Side-chain chemistry of a minibinder against a Streptomyces protein tyrosine phosphatase

This site on a Streptomyces protein tyrosine phosphatase posed a problem of mixed chemistry. Aromatic rings and prolines lay among acids, arginines and histidines, so a binder had to cover nonpolar surface without stranding polar groups away from water.

Target sequence: MSARGTGLNLRAVHAAGVPPNRVFRSGDPTTVGPAEAAELAGRHGLRTALDLRSDPEVDQGGPPSALLAAGVRWVRTPVFGYPRETVHQPRPTTDAYVRYYRGIAEHSAPGCLPAVFAAAAQAADEPFLVSCSAGKDRTGVVIASLLDLAGTPDTDIVTDYAASTAGLGPHSDRFAAKWTRHGWTREEYLTHLVARPDTIRSWLAETRRTYGSVRGALLARGVGADDLTRLTDLLRKESMC

Starting binder, with 71 residues and three helices: SAEEEFIKKFWEIHEEIYKLLKASGAKSAEEKIKVVKKIFDKLYKENYDTLKLSGLSKEELFEIYADLIVP

In silico complex, binder last:
Amino acid sequence: MSARGTGLNLRAVHAAGVPPNRVFRSGDPTTVGPAEAAELAGRHGLRTALDLRSDPEVDQGGPPSALLAAGVRWVRTPVFGYPRETVHQPRPTTDAYVRYYRGIAEHSAPGCLPAVFAAAAQAADEPFLVSCSAGKDRTGVVIASLLDLAGTPDTDIVTDYAASTAGLGPHSDRFAAKWTRHGWTREEYLTHLVARPDTIRSWLAETRRTYGSVRGALLARGVGADDLTRLTDLLRKESMC
Amino acid sequence: SAEEEFIKKFWEIHEEIYKLLKASGAKSAEEKIKVVKKIFDKLYKENYDTLKLSGLSKEELFEIYADLIVP
């Protein structure tokens, strides 16, 4: 992979039927350096960075300065997942993560999901970035939802999600303060950095079982129908004139 | 519902802890965790009837707030 990849878990989302180089994802957007930000904004046309980090996370880590300097619009749409205690342990199971993702999608702070998808609908006619801390969980739920709205096959959604393992594993030391605070070893923490295919696959299946569709789940959380229709239309590769 | 009531209170308490933590001037993660614990203990006691609806122990709930507020 490129030796220039300094942004944490940074990549284009590759999915059949979605315009190439339209959707980008990453972990903490402050990890994108000046050269990479200039390339994203210039060569790739990146116009908007949707930042899912919470206020505490932004207060601690700061704004994505290089992306801002490159002229990328920074839009804060924090997502506060309500994690049941299931992932507050050294080796959480796939089921523990599925419950955590249900919490992100169904029990996040009021107004979070409507704001995220409204901002995405405003940004998605040009290349845009979605980020959180690791780019795995909150970003994973949002990206999987966007791809599902676009009609992307589950195999492509799962493949893109699972790529976060390679995007995070080499950078585990970045999370040392987290495992130290919990009293865990590095190796006990490393399972938190694995993006298991079955996590996102099961979350999609459970969501569809409960709500009929991902669109239905988002509507139930108050996401605007017009925003969802616009996203569907913008993210499909072929559109009518 | 009991779950909706708990979730609403959960986020209200989150915002209050974060606001008071910022006002405290704590700088290190260790200092911040101590401040969060003190504020949480008070708010947990004050809101026990609603917070018990989650079925989570006090310790479990504290760890969730600490993780969110001191990332």

Every structure and outcome here came from prediction, and none from a laboratory measurement. Each design was made by mutating the template, meaning the best design up to that point.

1. The first mutation was I to R at position 7, where the isoleucine in the binder's first helix rested against target Y82 and H107. It was computed to be unfavorable. Arginine still reached H107 but left Y82, suggesting that a flexible, charged side chain was a poor substitute for branched hydrocarbon beside that ring.

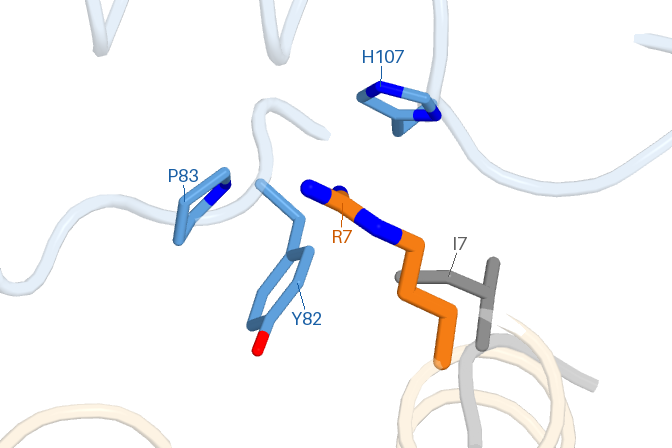
I to R at position 7 near target Y82, P83 and H107, with the old side chain gray, the new one orange and target residues blue. The close-ups each come from a single predicted structure, whose polar contacts are dashed; the discussion ignores those that don't recur across predictions.

2. This design paired E to R at position 3 with P to A at position 71. The glutamate had hydrogen-bonded to target H107, while the terminal proline lay against target P56 and E57 and bonded to Q60 through its backbone. The pair was predicted to be very harmful. No reliable binding arrangement emerged, so neither the charge reversal nor the loss of the ring could be singled out.

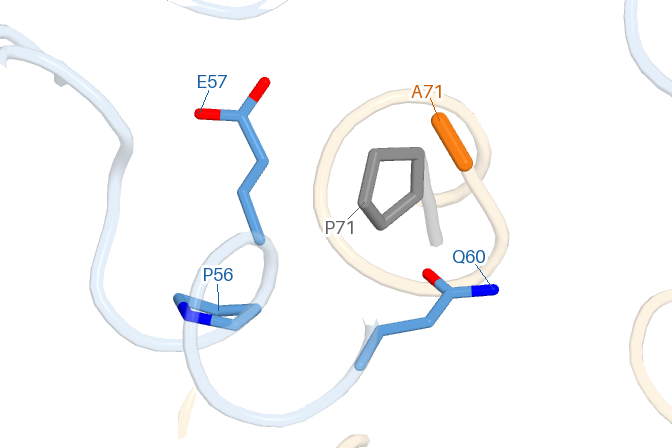
P to A at position 71, with target P56, E57 and Q60.

3. In the third helix, E to F at position 63 replaced a glutamate that only grazed target H88. The mutation was predicted to be harmless but no improvement, and it was not kept. Phenylalanine settled against H88 and added a backbone hydrogen bond to it, while the salt bridge from binder K22 to target D59 disappeared. The changes may have canceled, or both may have mattered little.

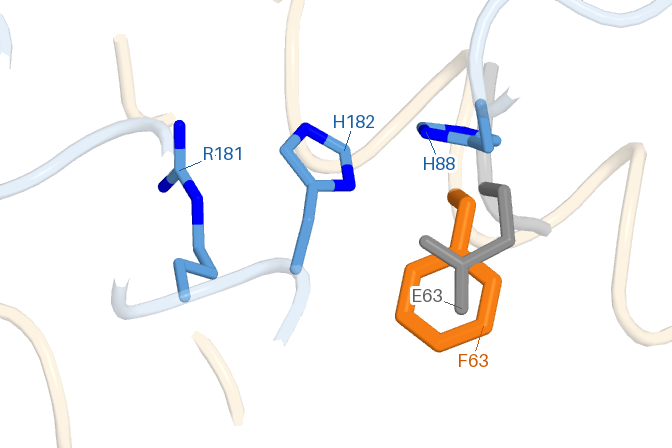
E to F at position 63, with target H88, R181 and H182.

4. Next came D to E at position 67 and P to Q at position 71. The aspartate had touched target H88 and formed a salt bridge with R181, and the proline had covered target P56 and E57. Together they were computed to be unfavorable. Glutamine retained the proline's neighbors, but the longer acid lost the bridge and only skimmed target H88 and H182. An extra methylene may have misplaced the charge, although losing proline's rigidity could also have contributed.

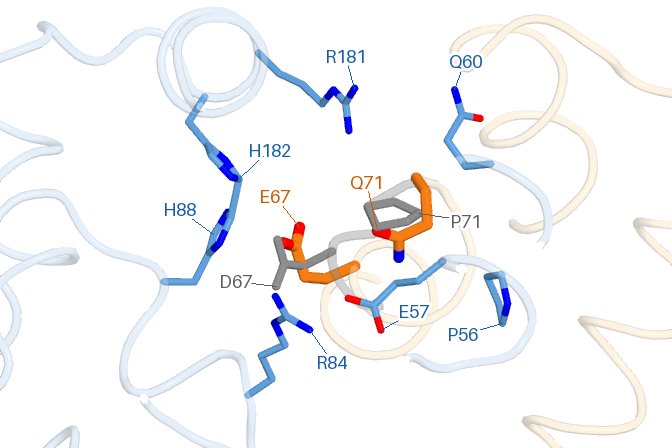
P to Q at position 71 and D to E at position 67, with target P56, E57, Q60, H88, R181 and H182.

5. Y to F at position 18 removed the hydroxyl from a first-helix tyrosine that lay on target D55 and P56 and hydrogen-bonded to D59. The computed effect was neutral, and the template stayed. The ring held its place on D55 and P56, and binder A66 gained a backbone bond to target R181. The hydroxyl therefore appeared dispensable.

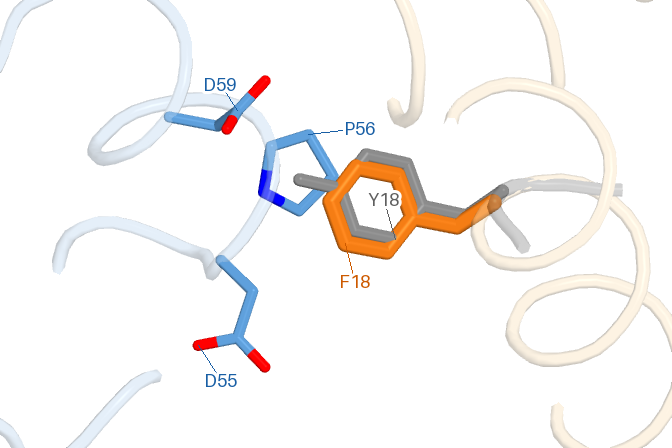
Y to F at position 18, with target D55, P56 and D59.

6. One helical turn away, H to Y at position 14 altered a residue with no consistent target contact. This was predicted to be helpful, and the design became the template. Tyrosine reached target F80, and that added aromatic packing probably explained the gain, which came despite loss of the bridge from binder K22 to target D59.

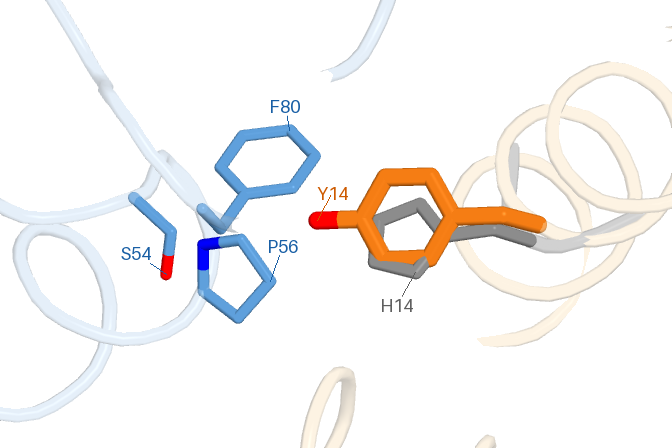
H to Y at position 14, with target S54, P56 and F80.

7. F to W at position 6 enlarged a first-helix ring that leaned on target Y82. The result was computed to be unfavorable. Tryptophan kept Y82 and also reached target R84, but binder Y18 lost a hydrogen bond to the backbone of target D55. Perhaps the bulkier ring shifted the helix enough to disturb its other end.

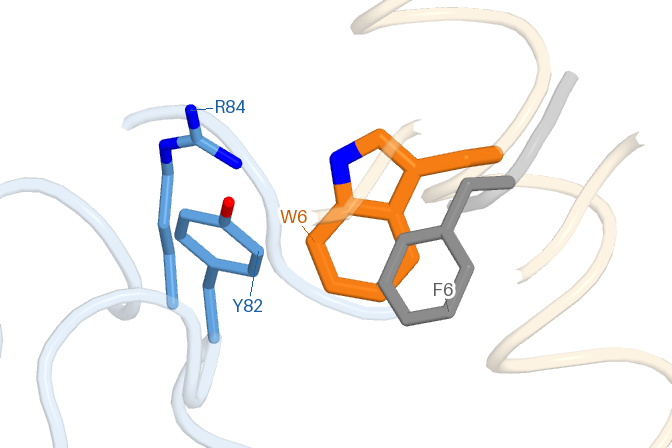
F to W at position 6, with target Y82 and R84.

8. Three mutations redistributed charge: K to E at position 42, E to K at position 60 and A to E at position 66. The first two positions had no stable target partner, and the alanine just brushed target R181. The set was predicted to be harmless, without a gain, and was dropped. The new lysine met target E85, while both glutamates stayed peripheral. Binder D67 lost its salt bridge to R181, a loss apparently tolerated or offset here.

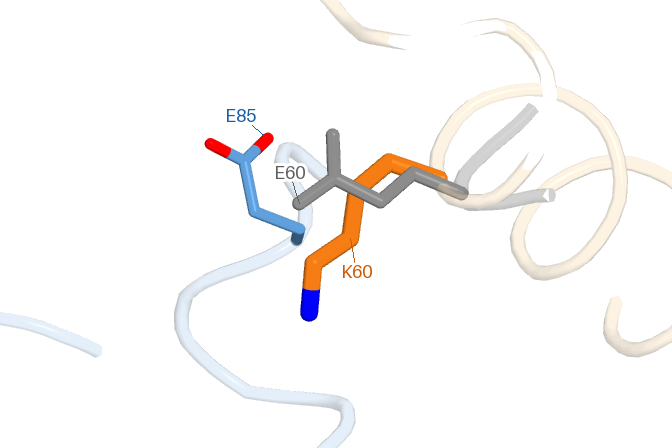
E to K at position 60, with target E85.

9. This design combined W to F at position 11, Y to F at position 14 and E to M at position 63. The tryptophan had spanned target F80 to Y82 and S108 to P110, bonding to the H107 backbone. The tyrosine had touched target F80, and the glutamate target H88. The combination was computed to be favorable and became the template. Binder F11 kept a smaller footprint, F14 lay between target P56 and F80, and M63 moved onto target R181 and H182. Binder I64 and D67 also picked up target V87 and H182, respectively. Less polar side chains may have seated both helices better, though no single mutation could take the credit.

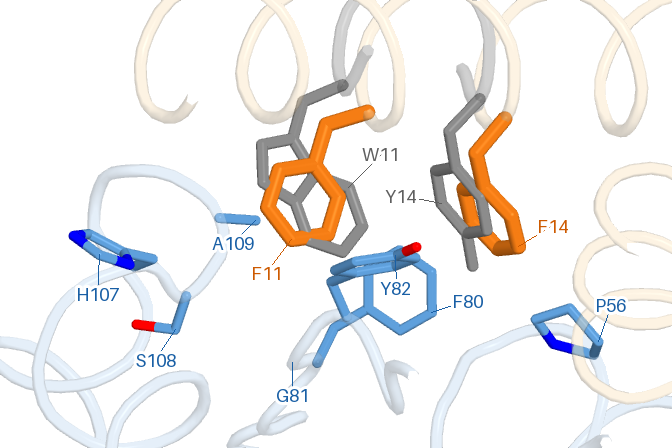
W to F at position 11 and Y to F at position 14, with target P56, F80 to Y82 and H107 to A109.

10. In the binder's tail, V to D at position 70 changed a residue whose backbone hydrogen-bonded to target R181. The mutation was predicted to be strongly harmful. Aspartate preserved that bond and added one to target Q60, but binder M63 came away from R181 and H182. The new polar contact seemed a poor exchange for the neighboring packing.

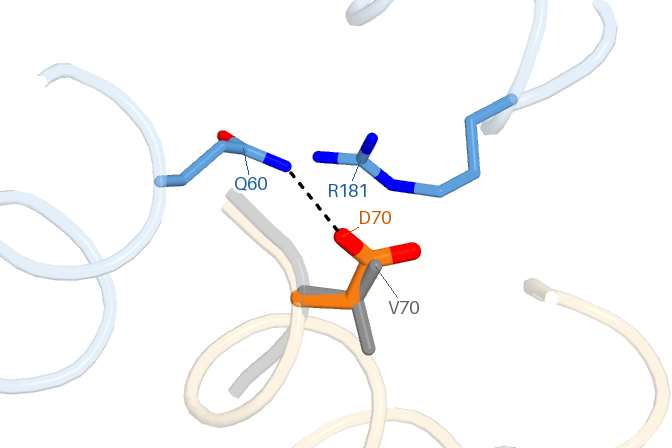
V to D at position 70, with target Q60 and R181.

11. I to W at position 64, D to Q at position 67 and V to F at position 70 were made together. The isoleucine had nestled among target Y82, P83, V87 and H88, the aspartate had engaged target R181 and H182, and the valine backbone had bonded to R181. This design was computed to be unfavorable. Tryptophan traded V87 and H88 for target R84, glutamine touched only H88, and phenylalanine scarcely reached R181. Binder M63 also lost its partners, so release of R181 and H182 was a plausible cause.

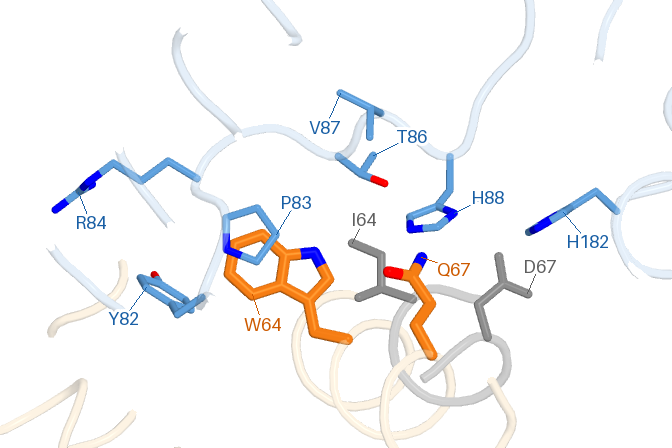
I to W at position 64 and D to Q at position 67, with target Y82, P83, R84, V87, H88 and H182.

12. Back in the first helix, F to I at position 11 accompanied Y to F at position 18. The phenylalanine had contacted target F80, G81, S108 and A109, and the tyrosine target D55, P56 and D59. Predicted to be helpful, both mutations entered the template. Isoleucine touched just G81 and A109, while binder F18 lay against all three of the tyrosine's partners. Binder F10 gained target G81 and P83, and binder E15 reached F80. Since removing the hydroxyl alone had been neutral earlier, the smaller residue at position 11 may have let its neighbors close in, but it was never tested separately.

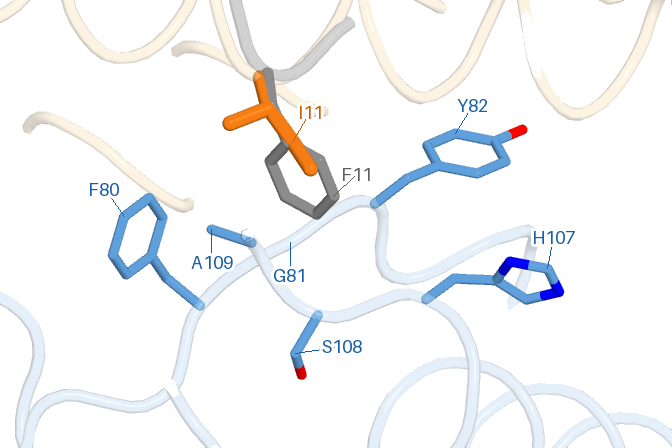
F to I at position 11, with target F80 to Y82 and H107 to A109.

13. L to D at position 68 replaced a third-helix leucine resting on target P83. It was computed to be highly unfavorable. Aspartate formed a salt bridge with target R84, but binder E3 lost its own bridge to that arginine, and binder F6 and I7 left target Y82. The acid probably competed for R84 while giving up useful nonpolar contact.

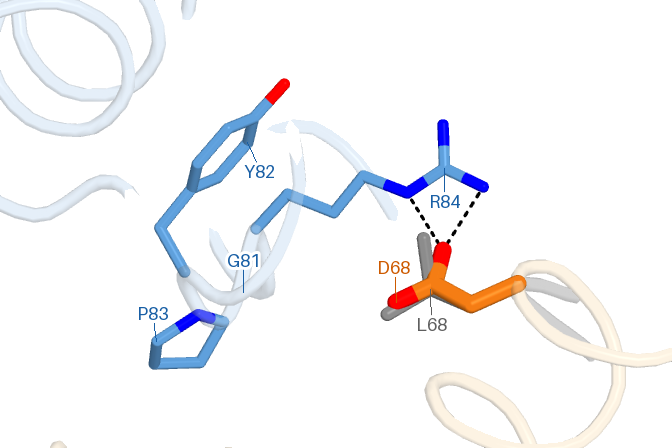
L to D at position 68, with target G81, Y82, P83 and R84.

14. P to D at position 71 changed the terminal residue, which sat against target P56, E57 and Q60. This was predicted to be very harmful, and the binder could not be placed with confidence. With no contacts to inspect, repulsion from E57 and loss of the rigid ring remained only reasonable guesses.

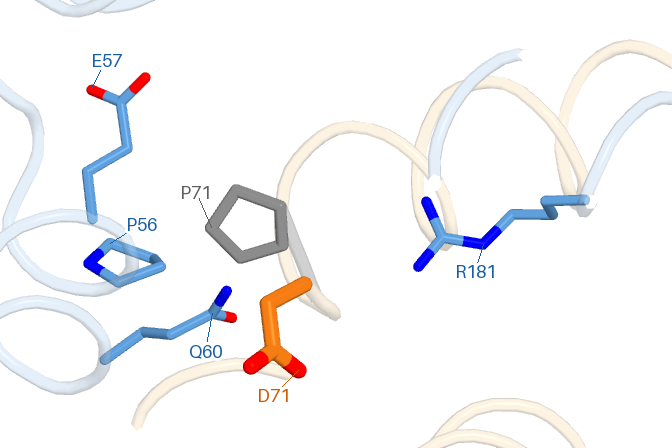
P to D at position 71, overlaid on the earlier design's pose, with target P56, E57, Q60 and R181.

15. V to Y at position 70 put a ring on the residue whose backbone bonded to target R181. The computed effect was strongly unfavorable. The backbone bond survived, and the contacts did not explain the decline. Compact, branched valine may have helped to shape the tail.

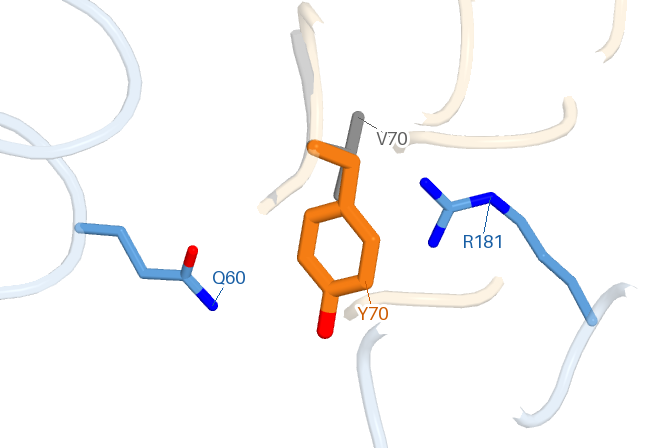
V to Y at position 70, with target Q60 and R181.

16. D to Q at position 67 was now made alone, replacing the acid that paired with target R181 and hydrogen-bonded to H182. It was predicted to be severely harmful, leaving no trustworthy model of the complex. Glutamine is longer and uncharged, and with design 4 in mind, both reach and charge may have mattered. The salt bridge was probably not the whole explanation, since design 8 had lost it without penalty.

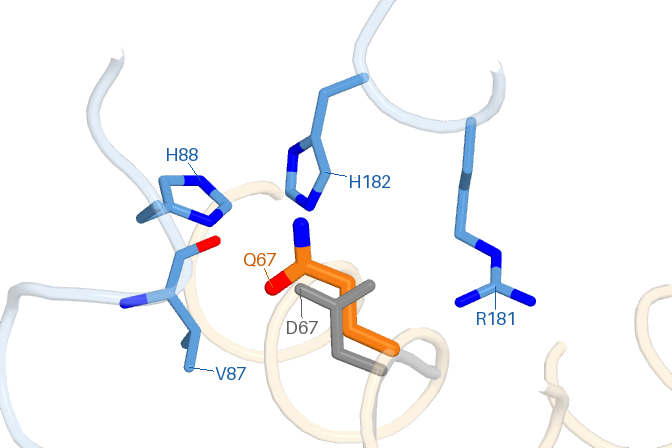
D to Q at position 67, overlaid on the earlier design's pose, with target V87, H88, R181 and H182.

17. This design joined E to R at position 60, I to E at position 64 and V to L at position 70. The original glutamate had grazed target H88, the isoleucine had covered target P83 and V87, and the valine backbone had bonded to target R181. The set was computed to be very unfavorable. Arginine stayed marginal and leucine kept the backbone bond. Binder E64 hydrogen-bonded to target H88 and the backbone of R84 and E85, but sat near the negative charge of E85. Binder E3, F6 and I7 also lost contacts. Repulsion and lost packing were likely contributors, though the mutations could not be separated.

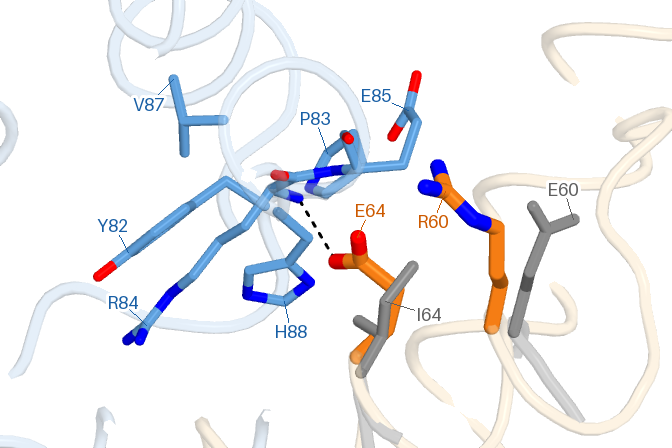
I to E at position 64 and E to R at position 60, with target Y82 to E85, V87 and H88.

18. The first helix received I to V at position 7, F to M at position 10 and I to Q at position 11. Between them, the old residues had covered target G81, Y82, P83, H107 and A109. The design was predicted to be markedly harmful. Valine retained only H107, methionine only Y82 and glutamine only A109, and binder E15, M63 and I64 each lost a contact. Together the mutations probably eroded the nonpolar face that fitted this target loop.

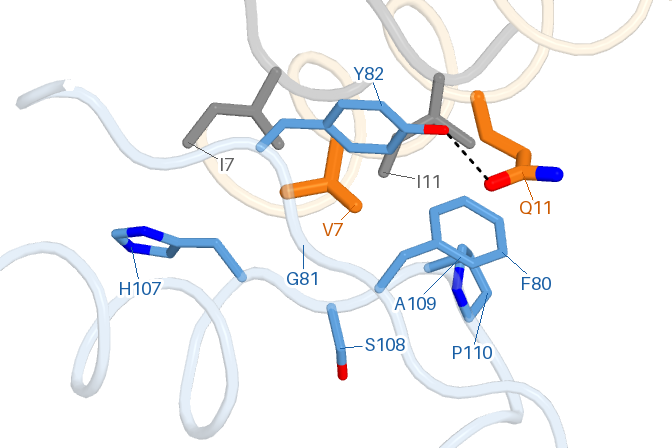
I to Q at position 11 and I to V at position 7, with target F80 to Y82 and H107 to P110.

Design 12 was the best overall, computed to be far more favorable than the start, with a confidently predicted interface. Its net mutations were W to I at position 11, H to F at position 14, Y to F at position 18 and E to M at position 63.

Final sequence: SAEEEFIKKFIEIFEEIFKLLKASGAKSAEEKIKVVKKIFDKLYKENYDTLKLSGLSKEELFMIYADLIVP

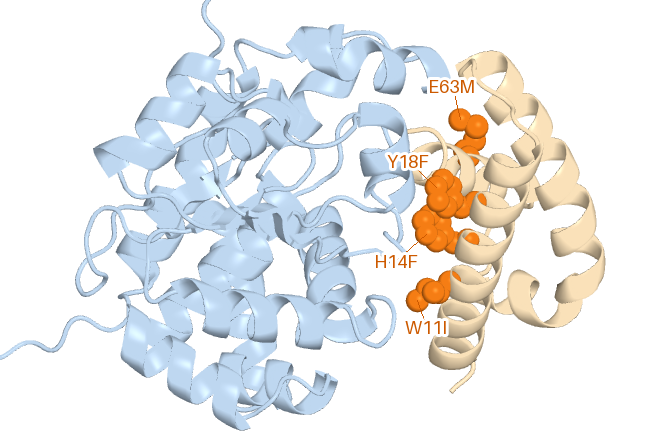
The whole final complex, with the target pale blue, the binder pale orange and side chains that differ from the start as orange spheres.

The predictions favored a largely nonpolar first helix, with binder F6, I7, F10 and I11 along target G81 to P83, H107 and A109. An aromatic ring at position 14 reached target F80, and another at position 18 covered target D55 and P56 without needing a hydroxyl. Extra bulk at position 6 and arginine at position 7 were disfavored.

In the third helix and tail, they favored nonpolar I64 and L68 over target P83, M63 and the short acid D67 beside target R181 and H182, and valine and proline at positions 70 and 71. The main things to avoid were replacing D67 or V70 and putting acids at nonpolar interface positions, even where they offered a new hydrogen bond or salt bridge.